The target is the PARK2 co-regulated protein, from Bilateria, shown here in what may be a single domain: MVEIEKLDYHHYLPLFFDGLCDTTHPYDFFARQGIHDMLEHGGMKILPVIPQLIIPIKNALNTRNKQIICTTLKVLQHLVVSADMVGEALVPYYRQILPVLNIFKNVNVNTGDGIDYSQQKRENIGDLIQETLEIFELYGGEDAFINIKYMIPTYESCIYN

The starting design is a minibinder of 63 residues: SAEHDRRASEILEASVAKMNIVSAQYRADLRNGVSLPAAERKRDRGQAVVFNGIIASLLELDQ

Backbone model:
Amino acid sequence: MVEIEKLDYHHYLPLFFDGLCDTTHPYDFFARQGIHDMLEHGGMKILPVIPQLIIPIKNALNTRNKQIICTTLKVLQHLVVSADMVGEALVPYYRQILPVLNIFKNVNVNTGDGIDYSQQKRENIGDLIQETLEIFELYGGEDAFINIKYMIPTYESCIYN
Amino acid sequence: SAEHDRRASEILEASVAKMNIVSAQYRADLRNGVSLPAAERKRDRGQAVVFNGIIASLLELDQ
């Protein structure tokens, strides 16, 4: 077993996050696998790196590519739960990363009958956005809800989740 | 550093050929009637081997 947690997190975690925009095999796999393994094993090394991850995350979400956005949202959910205080550390950055999600939040609700036959396990991007914002609220501390709501006015609190 | 980044990129690029072999084997398995779950499991193991080699090389680069 290779000890990925021994990598320099300030150098490699942002490098792998830059790859979120890459859809070319095998670089898309390398980015996702590197992120997953570093977050799973990173512990306390993750929190100090958060400021360096914001631009890669912003760029991935601003591609407006549904597949890249869905992958990035799953990465964000993992990031928030990967170490203590990470969710709270993201709150100041919501204004850089959340606004683009307004474009996609209600897509499947509004079209009701939209069908994507290209993949049997296609994720509903609107549901994934809601799920991600709920995790942001749950782990973001007392200021999370108001700051999410400011950026995404249609968001409803998940405290009951 | 720029030098470290270039060498890390070289490690990643060298691993592309190994991934192409894993992909070619996967396509061959499907043509030969291997079930989708079995072919995916074998592909995933091959990909993991290649990726672990990348990480080992990056760790050596940092040493």
């Amino acid at each position: 077993m290779v000890e990925i947690e021994k990598l320099d997190y300030h150098h490699y975690l942002p490098l792998f996050f830059d790859g979120l925009c890459d859809t070319t095999h095998p670089y898309d796999f390398f980015a996702r696998q590197g992120i997953h393994d570093m977050l799973e094993h990173g512990g306390m090394k993750i929190l100090p790196v958060i400021p360096q991850l914001i631009i890669p995350i912003k760029n991935a979400l601003n591609t407006r590519n549904k597949q890249i956005i869905c992958t990035t949202l799953k990465v964000l959910q993992h990031l928030v739960v990967s170490a203590d205080m990470v969710g709270e550390a993201l709150v100041p950055y919501y204004r850089q990363i959340l606004p683009v999600l307004n474009i996609f939040k209600n897509v499947n609700v509004n079209t009701g009958d939209g069908i994507d036959y290209s993949q049997q396990k296609r994720e509903n991007i609107g549901d994934l956005i809601q799920e991600t914002l709920e995790i942001f609220e749950l782990y973001g501390g007392e200021d999370a809800f108001i700051n999410i709501k400011y950026m995404i006015p249609t968001y409803e609190s998940c405290i009951y989740n | 550093s720029a030098e470290h980044d270039r060498r890390a990129s070289e490690i990643l690029e060298a691993s592309v050929a190994k991934m192409n072999i894993v992909s070619a084997q996967y396509r061959a398995d499907l043509r030969n009637g291997v079930s989708l779950p079995a072919a995916e499991r074998k592909r995933d193991r091959g990909q993991a081997v290649v990726f672990n080699g990348i990480i080992a090389s990056l760790l050596e680069l940092d040493q």

The site combines helical target residues, including Ile4, Lys6, His11, Tyr12, Tyr27, Phe29, Phe30, Gln33 and Gly34, with the loop residues Val2, Leu7, His25 and Pro26. It is rich in aromatic and aliphatic side chains, and the binder lays two helices across it. The first runs from the target's His11 and Tyr12 past Phe30 to Pro26 and His25. The second returns from Phe29, by way of Ile4 and Leu7, to Tyr12.

Every structure here is a prediction, and every verdict on binding is inferred from those structures without measurement. Each mutant carries one change and is compared with the baseline, the best design up to that point.

With p.Phe51Lys, in the second helix, the modelled interface deteriorates sharply. The binder's Phe51 lies against the target's Ile4, Phe30, Gln33 and Gly34, whereas the lysine mutant cannot be placed reliably on the target. A flexible, charged chain is probably a poor substitute for a broad ring on this largely nonpolar surface.

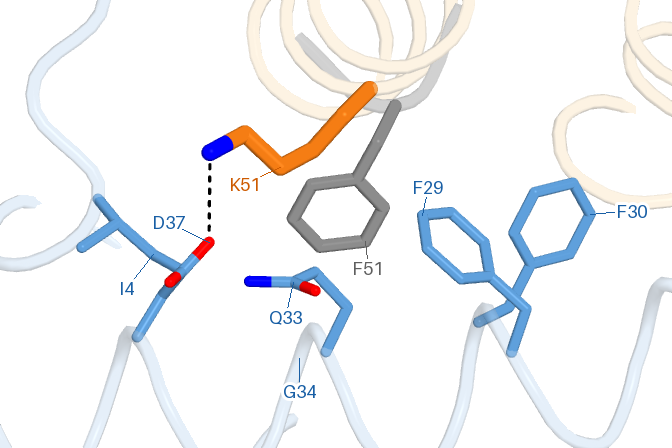
The p.Phe51Lys change near Ile4, Phe30, Gln33 and Gly34, with the old side chain in gray, the new one in orange and target residues in blue. Dashes in these pictures mark polar contacts in a single prediction; some don't hold up in repeat predictions, and the text doesn't count them.

The change p.Leu59Ile leaves predicted binding about the same. Both side chains, late in the second helix, rest on the target's Lys6 and Leu7. They are equal in size and similarly hydrophobic, and this spot appears indifferent to where the chain branches. The baseline keeps leucine.

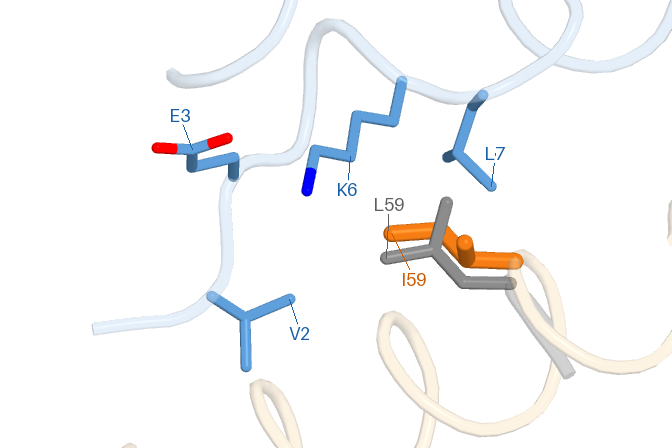
The p.Leu59Ile change beside the target's Lys6 and Leu7.

Near the end of the same helix, p.Asp62Tyr gives a poorer predicted binder. Aspartate both packs against the target's Tyr12 and hydrogen-bonds to it. The new tyrosine still lies against Tyr12 and also reaches the target's Asp8, but the hydrogen bond is gone. The added surface apparently does not repay the loss of that polar contact.

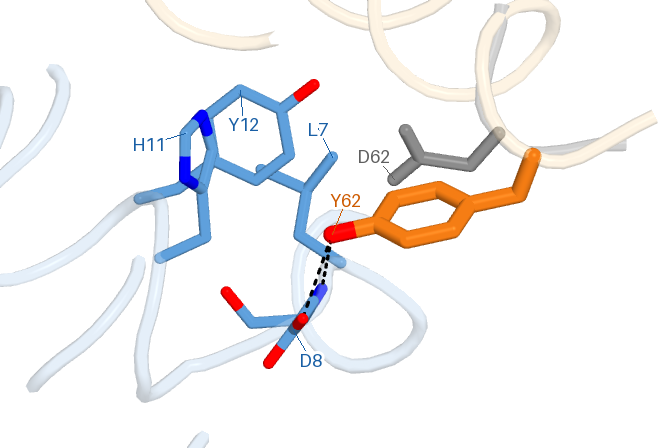
The p.Asp62Tyr change with the target's Asp8 and Tyr12.

The mutant p.Leu59Pro is a far poorer predicted binder. Where leucine meets the target's Lys6 and Leu7, proline yields no trustworthy arrangement of the complex. Proline lacks the amide hydrogen that a helical backbone needs and offers less reach. Since isoleucine is tolerated here, a disturbed helix is a likely cause, perhaps together with lost packing.

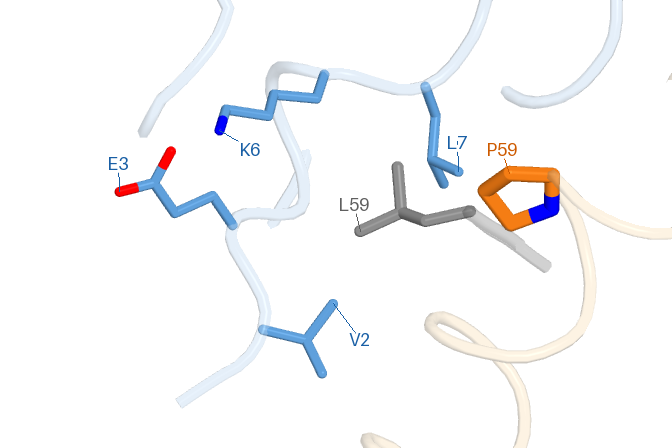
The p.Leu59Pro change next to the target's Lys6 and Leu7.

After p.Phe51Pro, the modelled interface deteriorates severely. The ring that covers the target's Ile4, Phe30, Gln33 and Gly34 is removed, and no dependable binding position emerges. Proline may bend the second helix, but helix-friendly lysine also fares badly here, so losing the ring could be damaging enough by itself.

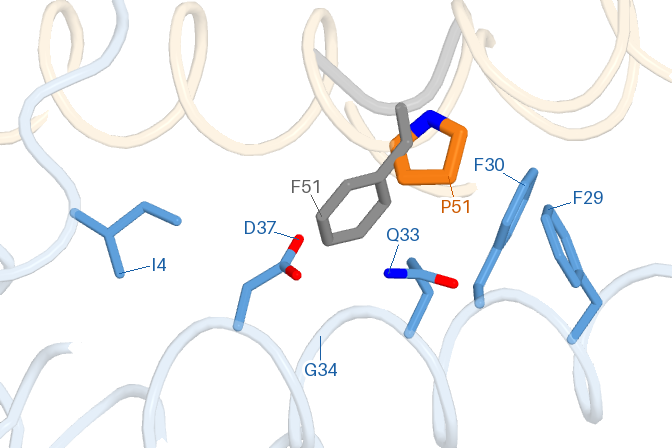
The p.Phe51Pro change facing the target's Ile4, Phe30, Gln33 and Gly34.

Early in the first helix, p.Asp5Glu makes no appreciable difference to the modelled interface. Aspartate hydrogen-bonds to the target's His11, while glutamate, with the same charge on a longer chain, only grazes it. This particular bond seems to contribute little, and the baseline retains Asp5.

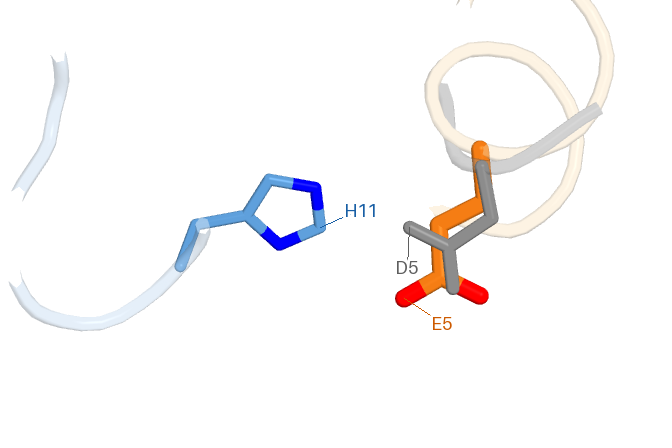
The p.Asp5Glu change near the target's His11.

The change p.Val16Ala produces a better predicted binder. Valine, in the middle of the first helix, sits against the target's Pro26 and Tyr27, and alanine keeps both partners, so the contacts alone do not explain the gain. Alanine favors a helix more than valine does, and its small methyl group may let the two surfaces settle together more easily. Ala16 joins the baseline.

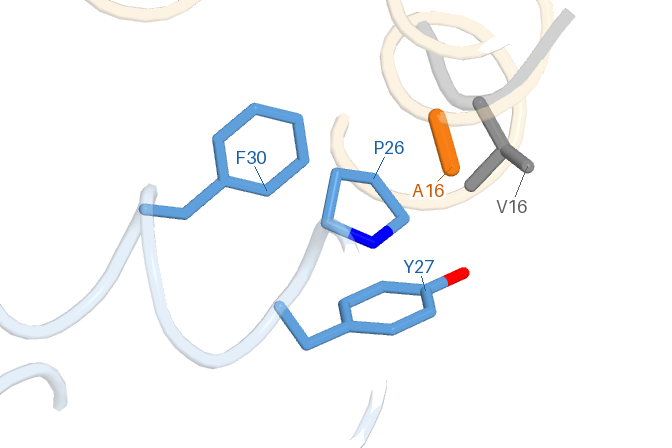
The p.Val16Ala change with the target's Pro26, Tyr27 and Phe30.

With p.Asn52Phe, in the second helix, the design becomes a much poorer predicted binder. In the current baseline, asparagine only brushes the target's Val2. With phenylalanine the position of the binder becomes uncertain, leaving no new contacts to interpret. A large, rigid ring may not fit beside this end of the target chain, even though its neighbor there is nonpolar.

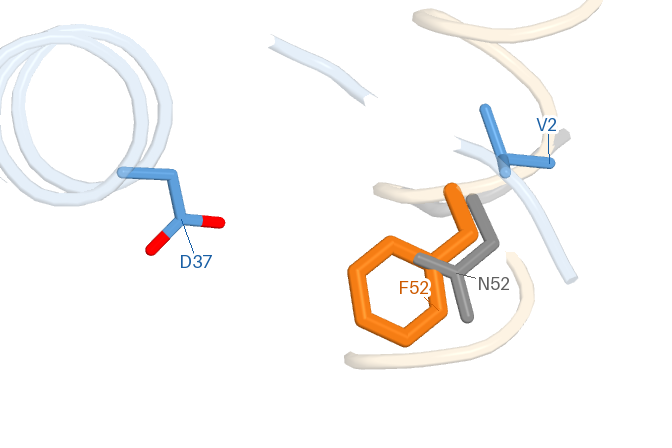
The p.Asn52Phe mutant laid onto the earlier design's pose, near the target's Val2 and Asp37.

The modelled interface improves with p.Ile54Leu. This second-helix position packs against the target's Phe30 both before and after the change, so the list of partners offers no explanation. Leucine branches farther from the backbone, which generally suits a helix and may bring its methyl groups against the ring at a better angle. Leu54 is carried forward alongside Ala16.

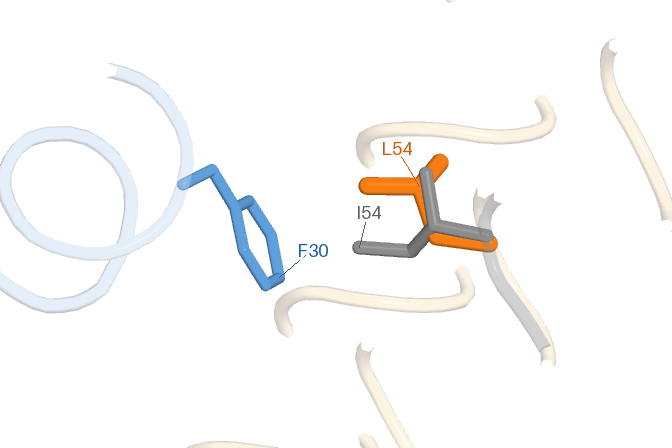
The p.Ile54Leu change against the target's Phe30.

Further along that helix, p.Ala56Tyr makes the modelled interface deteriorate steeply. Alanine lies against the target's Val2 in the baseline, while the tyrosine mutant has no reliable placement. Crowding is a plausible reason, since a phenol ring needs much more room than a methyl group. Positions 52 and 56 are one turn apart, and an aromatic residue at either gives the same result.

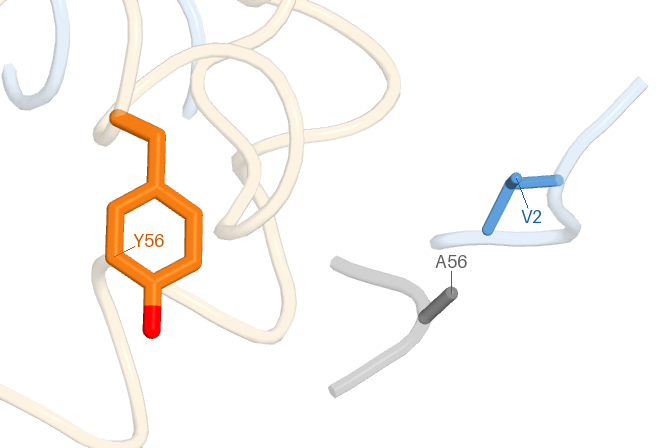
The p.Ala56Tyr mutant laid onto the earlier design's pose, beside the target's Val2.

Predicted binding is essentially unchanged by p.Glu13Gln, in the first helix. Glutamate and glutamine alike make only glancing contact with the target's Tyr27. The change removes a negative charge while preserving length, which suggests that the charge matters little at this margin of the site. Glu13 stays.

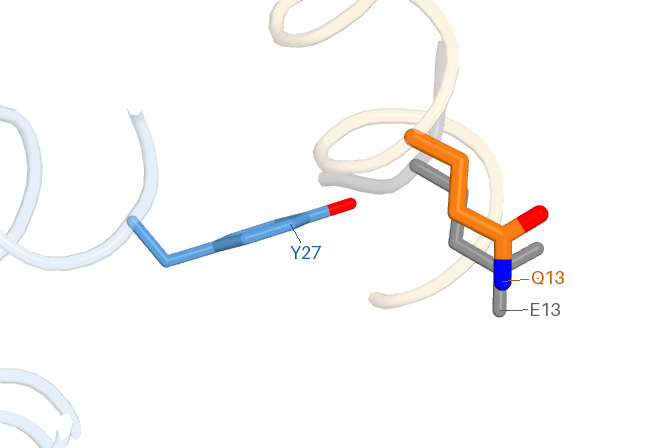
The p.Glu13Gln change near the target's Tyr27.

A far poorer predicted binder results from p.Phe51Ile. Isoleucine packs against the target's Phe29, Phe30 and Gln33, but it loses the contacts that phenylalanine makes with Ile4 and Gly34. Hydrophobic character alone therefore seems insufficient. Taken with the lysine and proline mutants, this points to a need for the breadth and flatness of the ring, which can lie close over a glycine in the target helix.

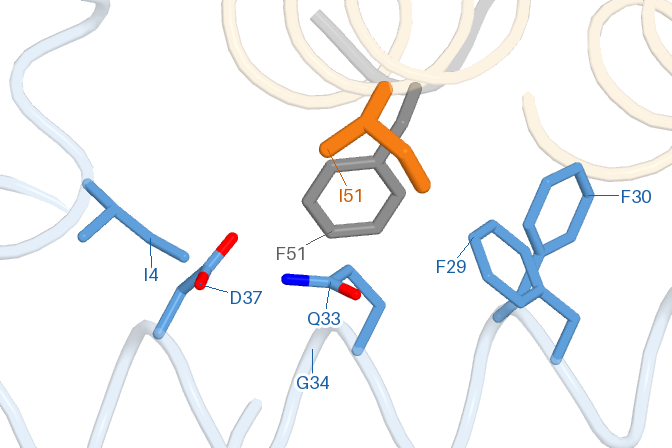
The p.Phe51Ile change among the target's Ile4, Phe29, Phe30, Gln33 and Gly34.

With p.Ser23Pro, the modelled interface deteriorates. Serine, in the first helix, forms a hydrogen bond with the target's His25. Proline still touches the histidine but has no hydroxyl with which to bond. The lost bond and strain on the helix are both credible causes, and this mutant cannot separate them.

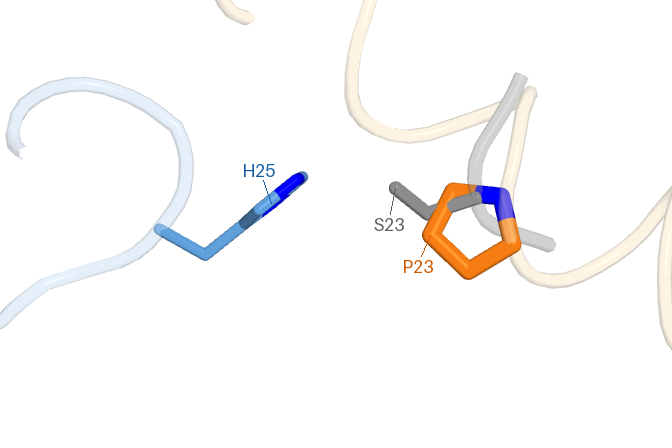
The p.Ser23Pro change beside the target's His25.

The mutant p.Ala8Val is a better predicted binder. Alanine at this first-helix position has no consistent contact with the target, whereas valine just reaches the target's Tyr12 and Leu15. The extra methyl groups may begin to fill a nonpolar gap, although such light contacts make the explanation tentative. Val8 enters the baseline with Ala16 and Leu54.

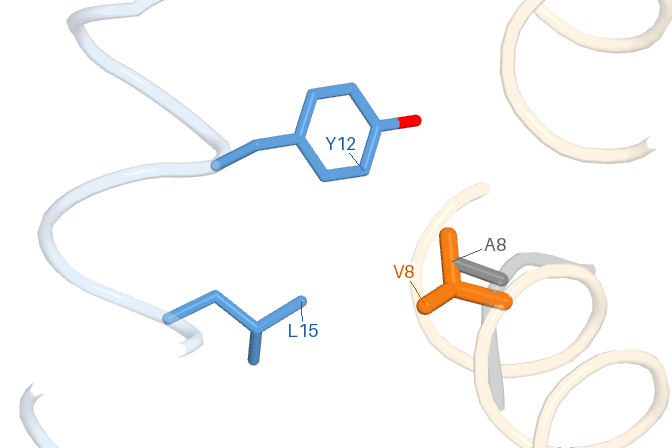
The p.Ala8Val change with the target's Tyr12 and Leu15.

In the second helix, p.Leu58Lys causes the modelled interface to deteriorate greatly. Lysine packs on the target's Tyr12, as leucine does, but contacts shift elsewhere. The binder's Leu12 picks up the target's Tyr27 and Phe30, its Val50 picks up Phe30, and its Phe51 loses Phe29. A charged group may be hard to accommodate among these nonpolar residues, unsettling the fit of both helices. The added contacts do not make up for it.

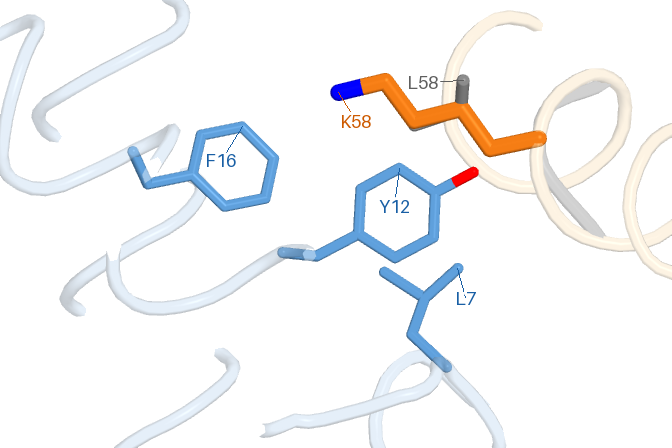
The p.Leu58Lys change near the target's Leu7, Tyr12 and Phe16.

The change p.Leu61Met has a neutral effect on predicted binding. Leucine, near the end of the second helix, scarcely meets the target's Tyr12, and the same holds for methionine. One nonpolar chain seems to serve as well as the other at so peripheral a position, and Leu61 remains.

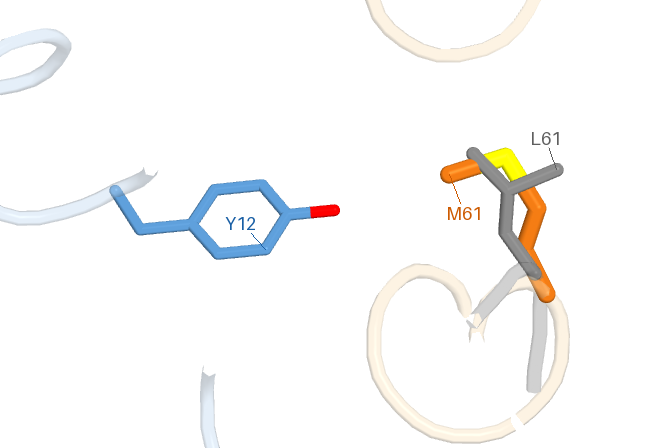
The p.Leu61Met change near the target's Tyr12.

The best design overall combines p.Ala8Val, p.Val16Ala and p.Ile54Leu. It is a far better predicted binder than the starting design, and its interface is modelled with confidence.

Its sequence is: SAEHDRRVSEILEASAAKMNIVSAQYRADLRNGVSLPAAERKRDRGQAVVFNGLIASLLELDQ

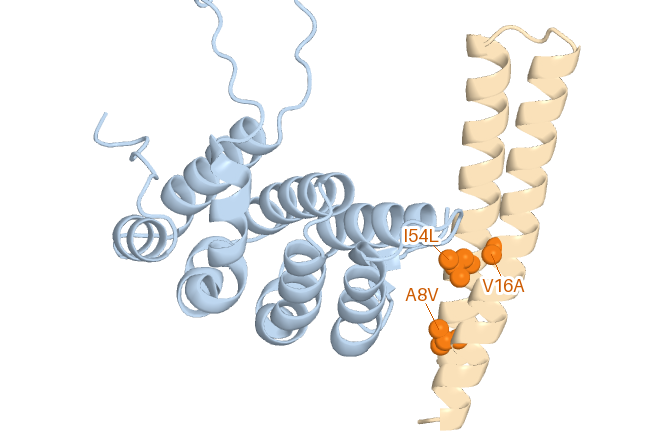
The whole final complex, with the target in pale blue, the binder in pale orange and the side chains that differ from the start as orange spheres.

The predictions favor a binder that covers the target's Phe30 and its neighbors with closely fitted nonpolar side chains. Phenylalanine at binder position 51 is central, spanning the target's Ile4, Phe29, Phe30, Gln33 and Gly34 in the final model, and none of the replacements tried comes close. Leucine is preferred to isoleucine at 54, against Phe30, and alanine to valine at 16, against Pro26 and Tyr27. Around the target's Tyr12, the models favor valine at 8 and an uncharged leucine at 58, while either leucine or isoleucine serves at 59, against Lys6 and Leu7. The binder's Ser15, Met19, Gln47 and Ile55 also pack against the site, though no mutant tests them.

At the edges, the predictions favor short polar residues that can hydrogen-bond: Ser23 to the target's His25, and Asp62 to its Tyr12. Positions 5, 13 and 61 tolerate the conservative changes tried. The changes to avoid, by the same predictions, are lysine at the nonpolar positions 51 and 58, proline within the binding helices, tyrosine in place of Asp62, and bulky aromatic rings at 52 and 56, where the binder passes the target's Val2.